A minibinder against a Bacteroidota acyl carrier protein

The target is an acyl carrier protein from Bacteroidota, with the sequence: MDNEIFDTIKKFIVKQAAVTEIEVTECASLENDLGITGDDAVEFIIAFGKEFNVDVSKFSAAEYFEPEGDRIFPAIIRLFTGRQKAKQKDLIMKHLEKAVIAGRLDEEVINS

The starting design is a 91-residue minibinder: SLPKIVFKYYLKVPAIMREFDKQAKRMKLEKLKKDFIKTLYIIYDLGKISKEFFEKIVRKVKEAKTKEEVREAFKELVIKGAMIRIAKEAN

Folding the sequences together gives this model.
Amino acid sequence: MDNEIFDTIKKFIVKQAAVTEIEVTECASLENDLGITGDDAVEFIIAFGKEFNVDVSKFSAAEYFEPEGDRIFPAIIRLFTGRQKAKQKDLIMKHLEKAVIAGRLDEEVINS
Amino acid sequence: SLPKIVFKYYLKVPAIMREFDKQAKRMKLEKLKKDFIKTLYIIYDLGKISKEFFEKIVRKVKEAKTKEEVREAFKELVIKGAMIRIAKEAN
């Protein structure tokens, strides 16, 4: 792993998402660990692509992030209905590093 | 079995409350109340709670002046949901 690329992404996410450096590890989940979700997630991905010259056009944010504003209330609706949470993919810091190296963020890069 | 069903939902209550605590930290009180009331209407419209229970929780949320008061109303709703799921799965 190239520590210089990761450090650059870390400084960007600290500034963009107002998180602390200690929270940003290689395996940190953008949504579950860093709290990037909803419209903030979409804005983050766009800003990330511009900052690092990464093509994000094929990235499906809806598969990785919950929609704006409502994580707890769907959970209680699921409790009352007996429905299970849909499986949601997890975007982690290491995936962003791979995307910078590849110049694009998509399923091939994430799964590489 | 009934003990396994009860234990399953015993664990769900604190898990949902932990998510509430995390999200409520980042929300303004009035937005938290608005989203909660919207959810109550959805649950009521699906036929999952009585009119009497629905009206009680809506009133508690509307009258809440702190996030802690909203939290207590939310916990009451979560426990109700768990009890309903336990009763349904026990049959």
């Amino acid at each position: 792993m190239d520590n210089e690329i990761f450090d650059t992404i870390k400084k960007f996410i600290v500034k963009q998402a107002a998180v602390t450096e200690i929270e940003v590890t290689e395996c940190a989940s953008l949504e579950n660990d860093l709290g990037i979700t909803g419209d903030d997630a979409v804005e983050f991905i766009i800003a990330f692509g511009k900052e690092f010259n990464v093509d994000v056009s094929k990235f499906s944010a809806a598969e990785y992030f919950e929609p704006e504003g409502d994580r707890i209330f769907p959970a209680i609706i699921r409790l009352f209905t007996g429905r299970q949470k849909a499986k949601q993919k997890d975007l982690i810091m290491k995936h962003l590093e791979k995307a910078v190296i590849a110049g694009r963020l998509d399923e091939e890069v994430i799964n590489s | 079995s009934l003990p396994k069903i009860v234990f399953k939902y015993y664990l769900k209550v604190p898990a949902i409350m932990r998510e509430f605590d995390k999200q409520a930290k980042r929300m303004k009180l009035e937005k938290l109340k608005k989203d909660f009331i919207k959810t109550l209407y959805i649950i009521y419209d699906l036929g999952k709670i009585s009119k009497e229970f629905f009206e009680k929780i809506v009133r508690k949320v509307k009258e809440a002046k702190t996030k802690e008061e909203v939290r207590e109303a939310f916990k009451e709703l979560v426990i109700k949901g768990a009890m309903i799921r336990i009763a349904k799965e026990a049959n």

All structures and outcomes here are computed, so every change in binding is a prediction and not a measurement.

Round 1 makes the mutation K75E in the binder's fourth helix, and predicted binding is essentially unchanged. Neither lysine nor glutamate keeps a steady contact with the target, which probably explains why reversing the charge matters so little. The starting design remains the template, the best design so far and the one on which the next mutation is made.

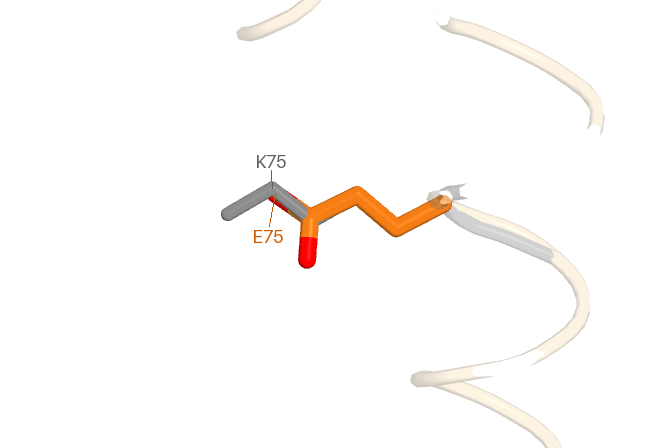
K75E, with the old side chain in gray and the new one in orange; target residues, blue in the close-ups, are too distant to appear here. Here and below, any dashes link polar atoms that lie close in one sampled model; the description keeps to bonds found in a majority of the models.

Round 2 tests E19Q in the first helix, and the design ranks better. The binder's Glu19 forms a salt bridge with target Arg71 and rests against Ile72, whereas Gln19 hydrogen-bonds to the backbone of Gly35 in a target loop. An amide can donate a hydrogen bond where a carboxylate cannot, which may suit this spot better than a charge pair does. E19Q joins the template.

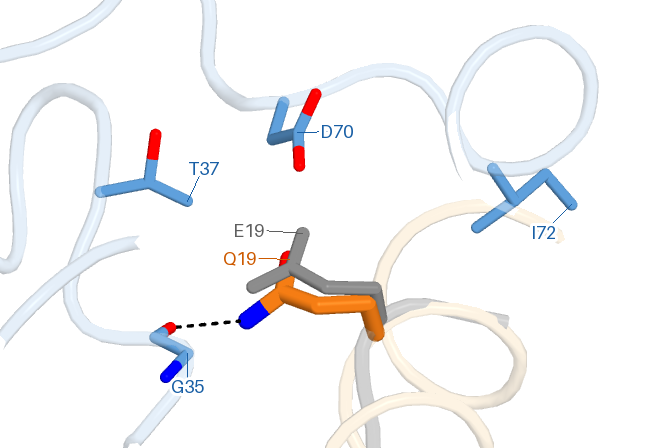
E19Q, with the old binder laid onto the new pose, near target Gly35, Thr37, Asp70 and Ile72.

In round 3, F74I in the fourth helix leaves the ranking about level. The binder's Phe74 touches target Phe73 and Ile76, while the smaller isoleucine reaches only Phe73. New contacts from binder Ile16 to target Ile72, and from binder Gln19 to target Gly35, may offset the loss. The template keeps Phe74.

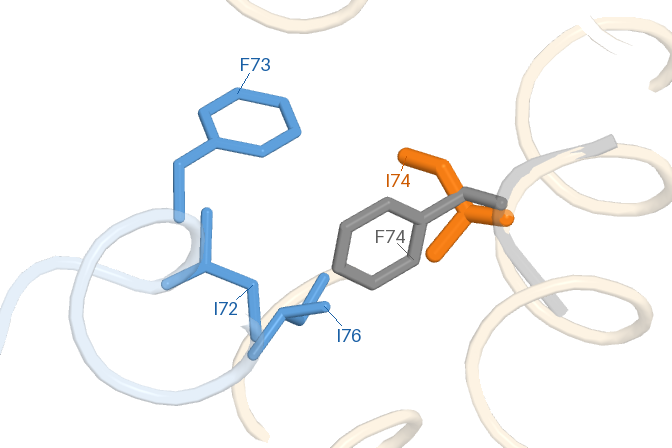
F74I beside target Ile72, Phe73 and Ile76.

Round 4 brings K12A/A82G, which is predicted to diminish binding. In the binder's first helix, Lys12 hydrogen-bonds to the backbone of target Asn32, and alanine holds no lasting contact. In the fourth helix, residue 82 only grazes target Leu79 as either alanine or glycine. The lost hydrogen bond is a plausible cause, but glycine also tends to destabilize helices, and the two effects cannot be separated. Neither mutation is kept.

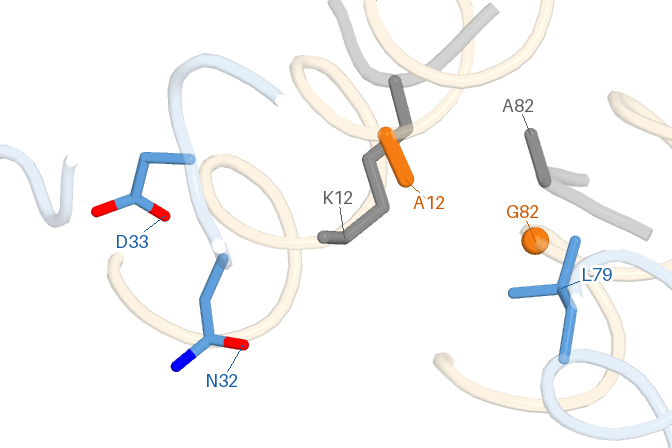
K12A/A82G with target Asn32, Asp33 and Leu79.

With Q23I/A82I in round 5, predicted binding stays much the same. At binder position 23, isoleucine still meets target Ile72 but cannot make glutamine's hydrogen bonds to the backbone of Asp70 and Ile72. The binder's new Ile82 settles against target Leu79, while its Tyr9 loses hold of that residue. These and other gains and losses may roughly cancel, and the template is unchanged.

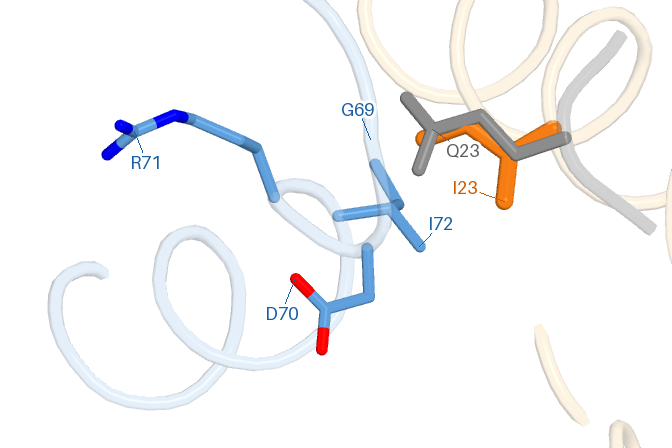
Q23I next to target Gly69, Asp70, Arg71 and Ile72.

Round 6 introduces A15M/I16Y in the first helix, and predicted binding is far stronger. The binder's Ala15 only brushes target Glu23, Asp33 and Leu34, and its Ile16 hardly reaches target Leu79. After the change, Met15 lies against target Leu34 and Gly35, and Tyr16 spreads across Ile72, Ala75, Ile76 and Leu79, the nonpolar face of a target helix. Although binder Phe20 gives up its contact with target Ile72, the larger side chains appear to fill space that was poorly used. This round cannot divide the credit between them, and both enter the template.

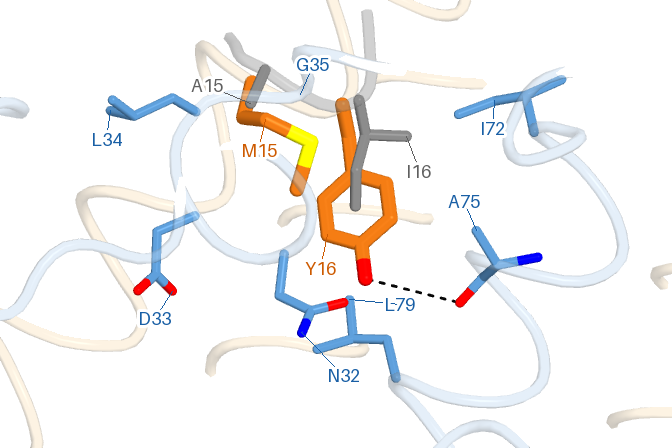
A15M/I16Y among target Asn32, Asp33, Leu34, Gly35, Ile72, Ala75 and Leu79.

Round 7 tries K80I in the fourth helix, with no appreciable change in rank. Both side chains lean on target Phe80. The hydrocarbon stem of lysine probably already offers the ring as much as isoleucine can, and the template retains Lys80.

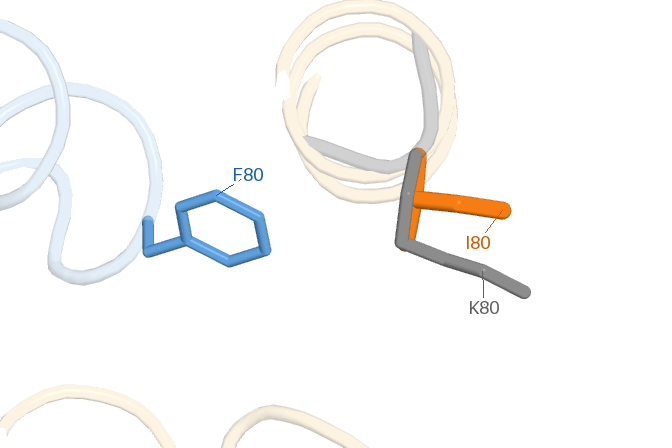
K80I alongside target Phe80.

I43L, in round 8, also ranks about even with the template. From the binder's second helix, either isomer contacts target Ile77 and Phe80, so the site seems indifferent to where the side chain branches. Binder Phe74 loses touch with target Ile76 at no evident cost. The mutation is not carried forward.

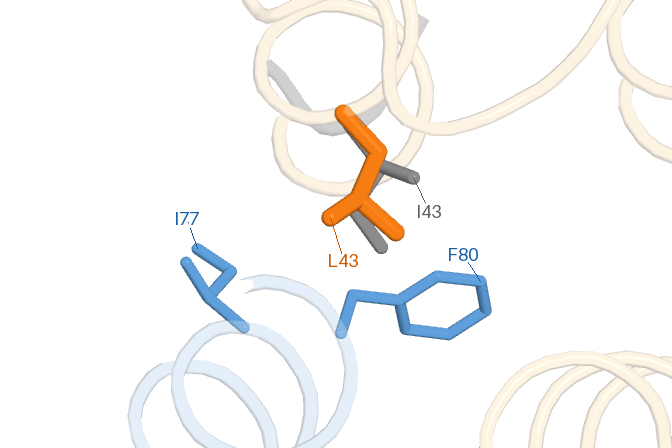
I43L with target Ile77 and Phe80.

Round 9 combines Q23V/F74W, and predicted binding is weaker. Binder Val23 touches target Asp70 and Ile72 but lacks glutamine's hydrogen bonds to their backbone. Trp74 meets the same target residues as the template's Phe74, namely Ile72, Phe73 and Ile76, yet binder Leu32 and Phe36 come away from target Phe73. The bulky indole may crowd that ring's other partners. Round 5 lost the same hydrogen bonds without a net penalty, but neither round isolates position 23, so the cause stays uncertain. The pair is dropped.

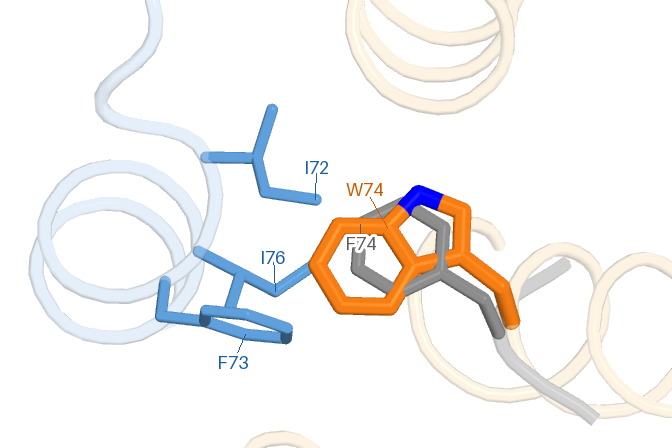
F74W against target Ile72, Phe73 and Ile76.

In round 10, F74M has little effect on predicted binding. Methionine keeps contact with target Phe73 and Ile76 but not Ile72, and some nonpolar contacts lapse elsewhere, including that of binder Tyr9 with target Leu79. Together with round 3, this suggests that a moderately sized hydrophobic side chain serves here without being aromatic. Phe74 stays in the template.

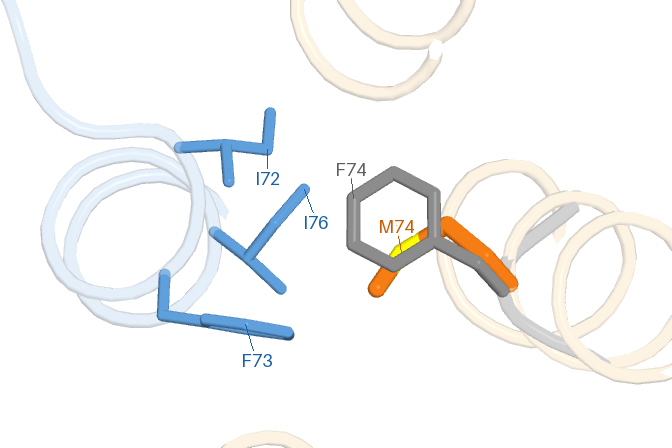
F74M near target Ile72, Phe73 and Ile76.

Round 11 makes K22G in the first helix, and the design ranks worse. The binder's Lys22 forms a salt bridge with target Asp40, which glycine has no side chain to replace. Binder Tyr16 also slips from target Ile76. Losing the charge pair is the simplest explanation, although a more flexible helix could contribute. The template keeps Lys22.

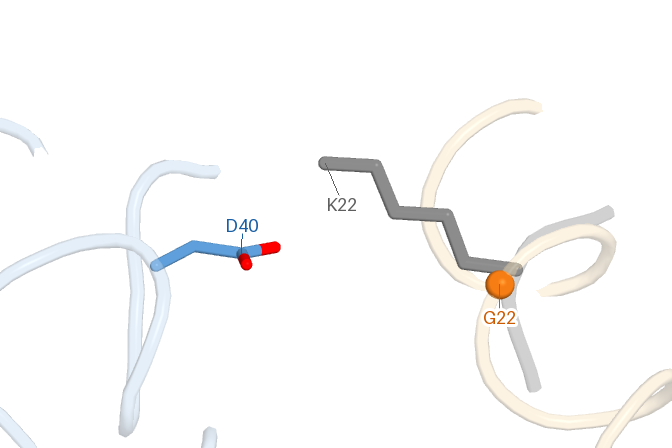
K22G opposite target Asp40.

P14L, the mutation of round 12, is predicted to boost binding. The contacts do not explain this, since binder Pro14 sits against target Glu23 and leucine only skims Thr20 and Glu23. The benefit may lie within the binder: proline lacks the backbone amide hydrogen that a helix uses, so leucine could steady the first helix just beside Met15 and Tyr16. The template takes up P14L.

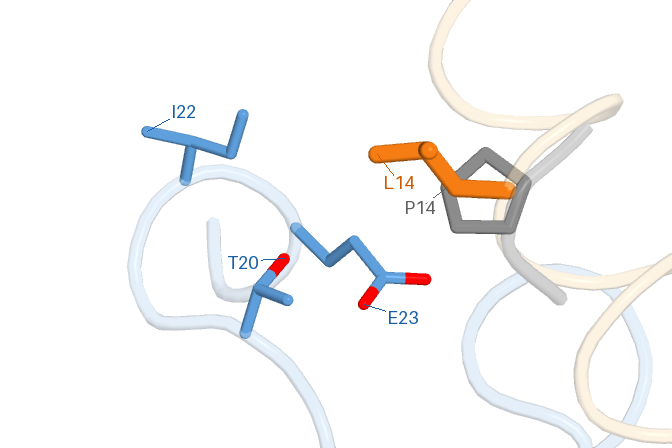
P14L near target Thr20, Ile22 and Glu23.

Round 13 repeats I43L on the new template, and predicted binding holds about steady. As before, leucine takes over isoleucine's contacts with target Ile77 and Phe80 and finds no new partner. Ile43 remains in the binder.

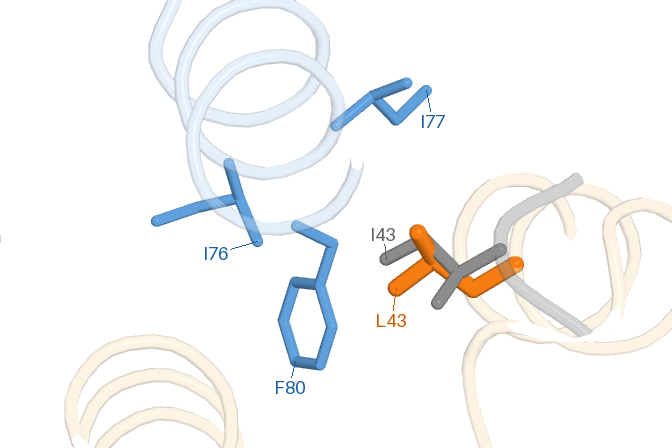
I43L beside target Ile76, Ile77 and Phe80.

Round 14 tests Y16A, which ranks worse. Alanine keeps none of the tyrosine's contacts with target Ile72, Ala75, Ile76 and Leu79. Binder Phe20 regains target Ile72, but binder Lys12 loses both its hydrogen bond to target Asn32 and its salt bridge with Asp33. This single mutation shows that Tyr16 matters to the prediction in its own right, perhaps by positioning the first helix as well as by covering nonpolar surface. The template is unchanged.

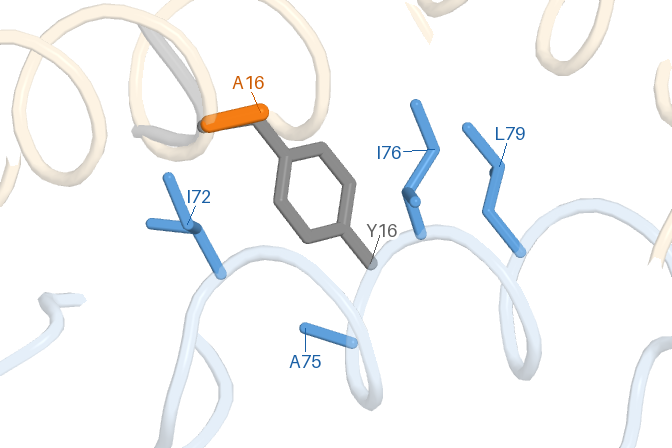
Y16A facing target Ile72, Ala75, Ile76 and Leu79.

For M15K/Y16L in round 15, predicted binding is weaker. Binder Lys15 lies along target Asp33, Leu34 and Gly35 and hydrogen-bonds to the backbone of Asn32, while binder Lys12 loses its links to Asn32 and Asp33. The new Leu16 reaches target Ile72, Ala75 and Leu79 but misses Ile76. The lysines may compete for one site, though Lys12 also let go in round 14, so removing the tyrosine could be enough to explain the result. Neither mutation is adopted.

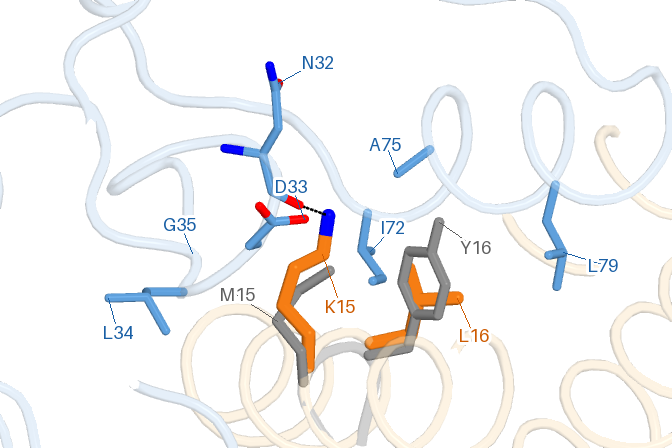
M15K/Y16L with target Asn32, Asp33, Leu34, Gly35, Ile72, Ala75 and Leu79.

Round 16 applies Y9I/Y16I, and the design ranks far worse. In the binder's first helix, Tyr9 rests on target Leu79, whereas Ile9 finds no stable partner. Binder Ile16 retains only Leu79 from the target patch that tyrosine covers. Contacts from binder Leu11 to target Ile22 and from binder Gln23 to target Arg71 also disappear. The shorter, branched side chains seem unable to span the gap that the rings fill, though each mutation's share is unknown. Both tyrosines stay in the template.

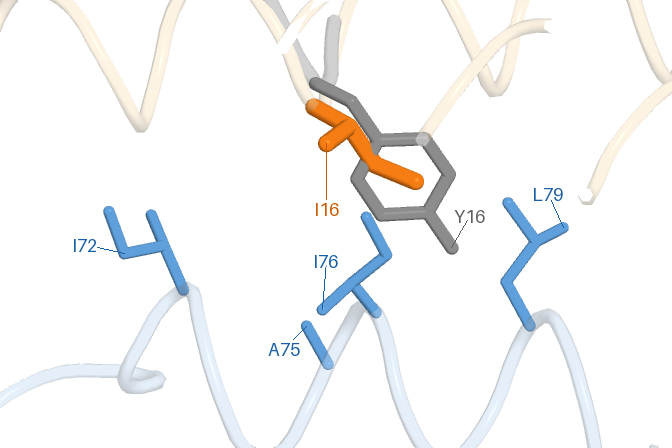
Y16I across from target Ile72, Ala75, Ile76 and Leu79.

In round 17, K22N is predicted to diminish binding. Asparagine is polar but short and uncharged, and the salt bridge with target Asp40 is lost. Binder Tyr16 again parts from target Ile76, and binder Lys12 loses its hydrogen bond to target Asn32. That glycine and asparagine both fall short points to the long, positive side chain, although both also favor helices less than lysine does. The mutation is set aside.

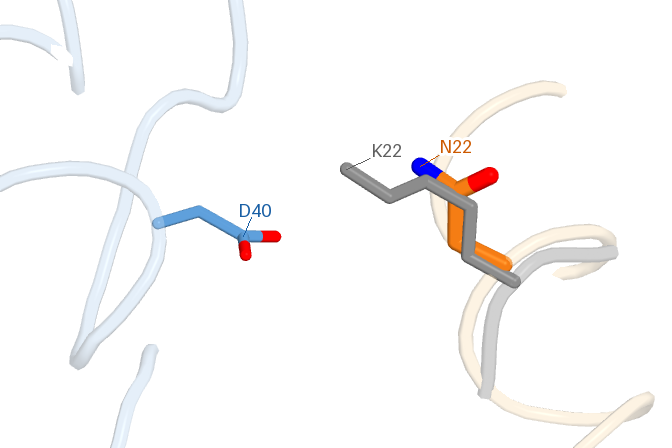
K22N with target Asp40.

The best design overall is the template from round 12, which carries P14L/A15M/I16Y/E19Q. It ranks far better than the starting design, and its interface is predicted with confidence. Its sequence is: SLPKIVFKYYLKVLMYMRQFDKQAKRMKLEKLKKDFIKTLYIIYDLGKISKEFFEKIVRKVKEAKTKEEVREAFKELVIKGAMIRIAKEAN

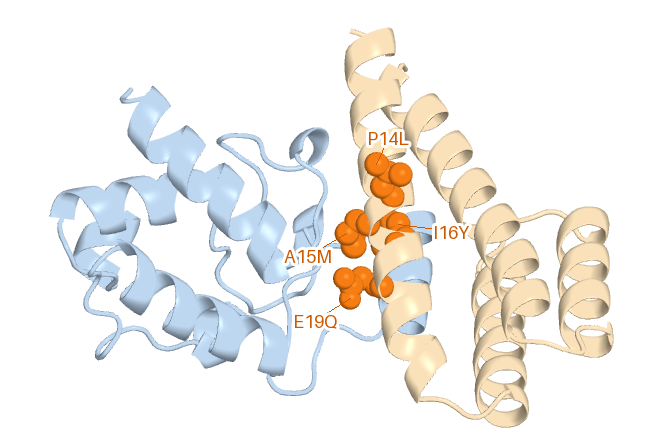
The whole final complex, with the target in pale blue, the binder in pale orange and the side chains changed by P14L/A15M/I16Y/E19Q as orange spheres.

The predictions favor a binder that covers the target's nonpolar helix from Ile72 to Phe80. A large aromatic side chain at binder position 16 appears central, as every variant that removes Tyr16 ranks worse, and binder Tyr9 adds cover at target Leu79. The binder's Leu32, Phe36 and Phe74 gather around target Phe73, and its Ile43, Leu77 and Lys80 around target Phe80. This region allows some latitude: binder position 43 accepts leucine, 74 isoleucine or methionine, and 80 isoleucine, all without clear gain.

Along the rest of the binder's first helix, the predictions favor a neutral amide at 19 for the backbone of target Gly35, lysine at 22 for target Asp40, and leucine over proline at 14. They also support methionine at 15 against target Leu34 and Gly35, and lysine at 12 for target Asn32 and Asp33, though these positions were changed only in pairs. The changes to avoid are shrinking Tyr16, alone or together with Tyr9, and replacing Lys22 with a short, neutral residue. Less certainly, the predictions also disfavor alanine at 12, glycine at 82, valine at 23 and tryptophan at 74, each seen only in a double mutant that ranks worse.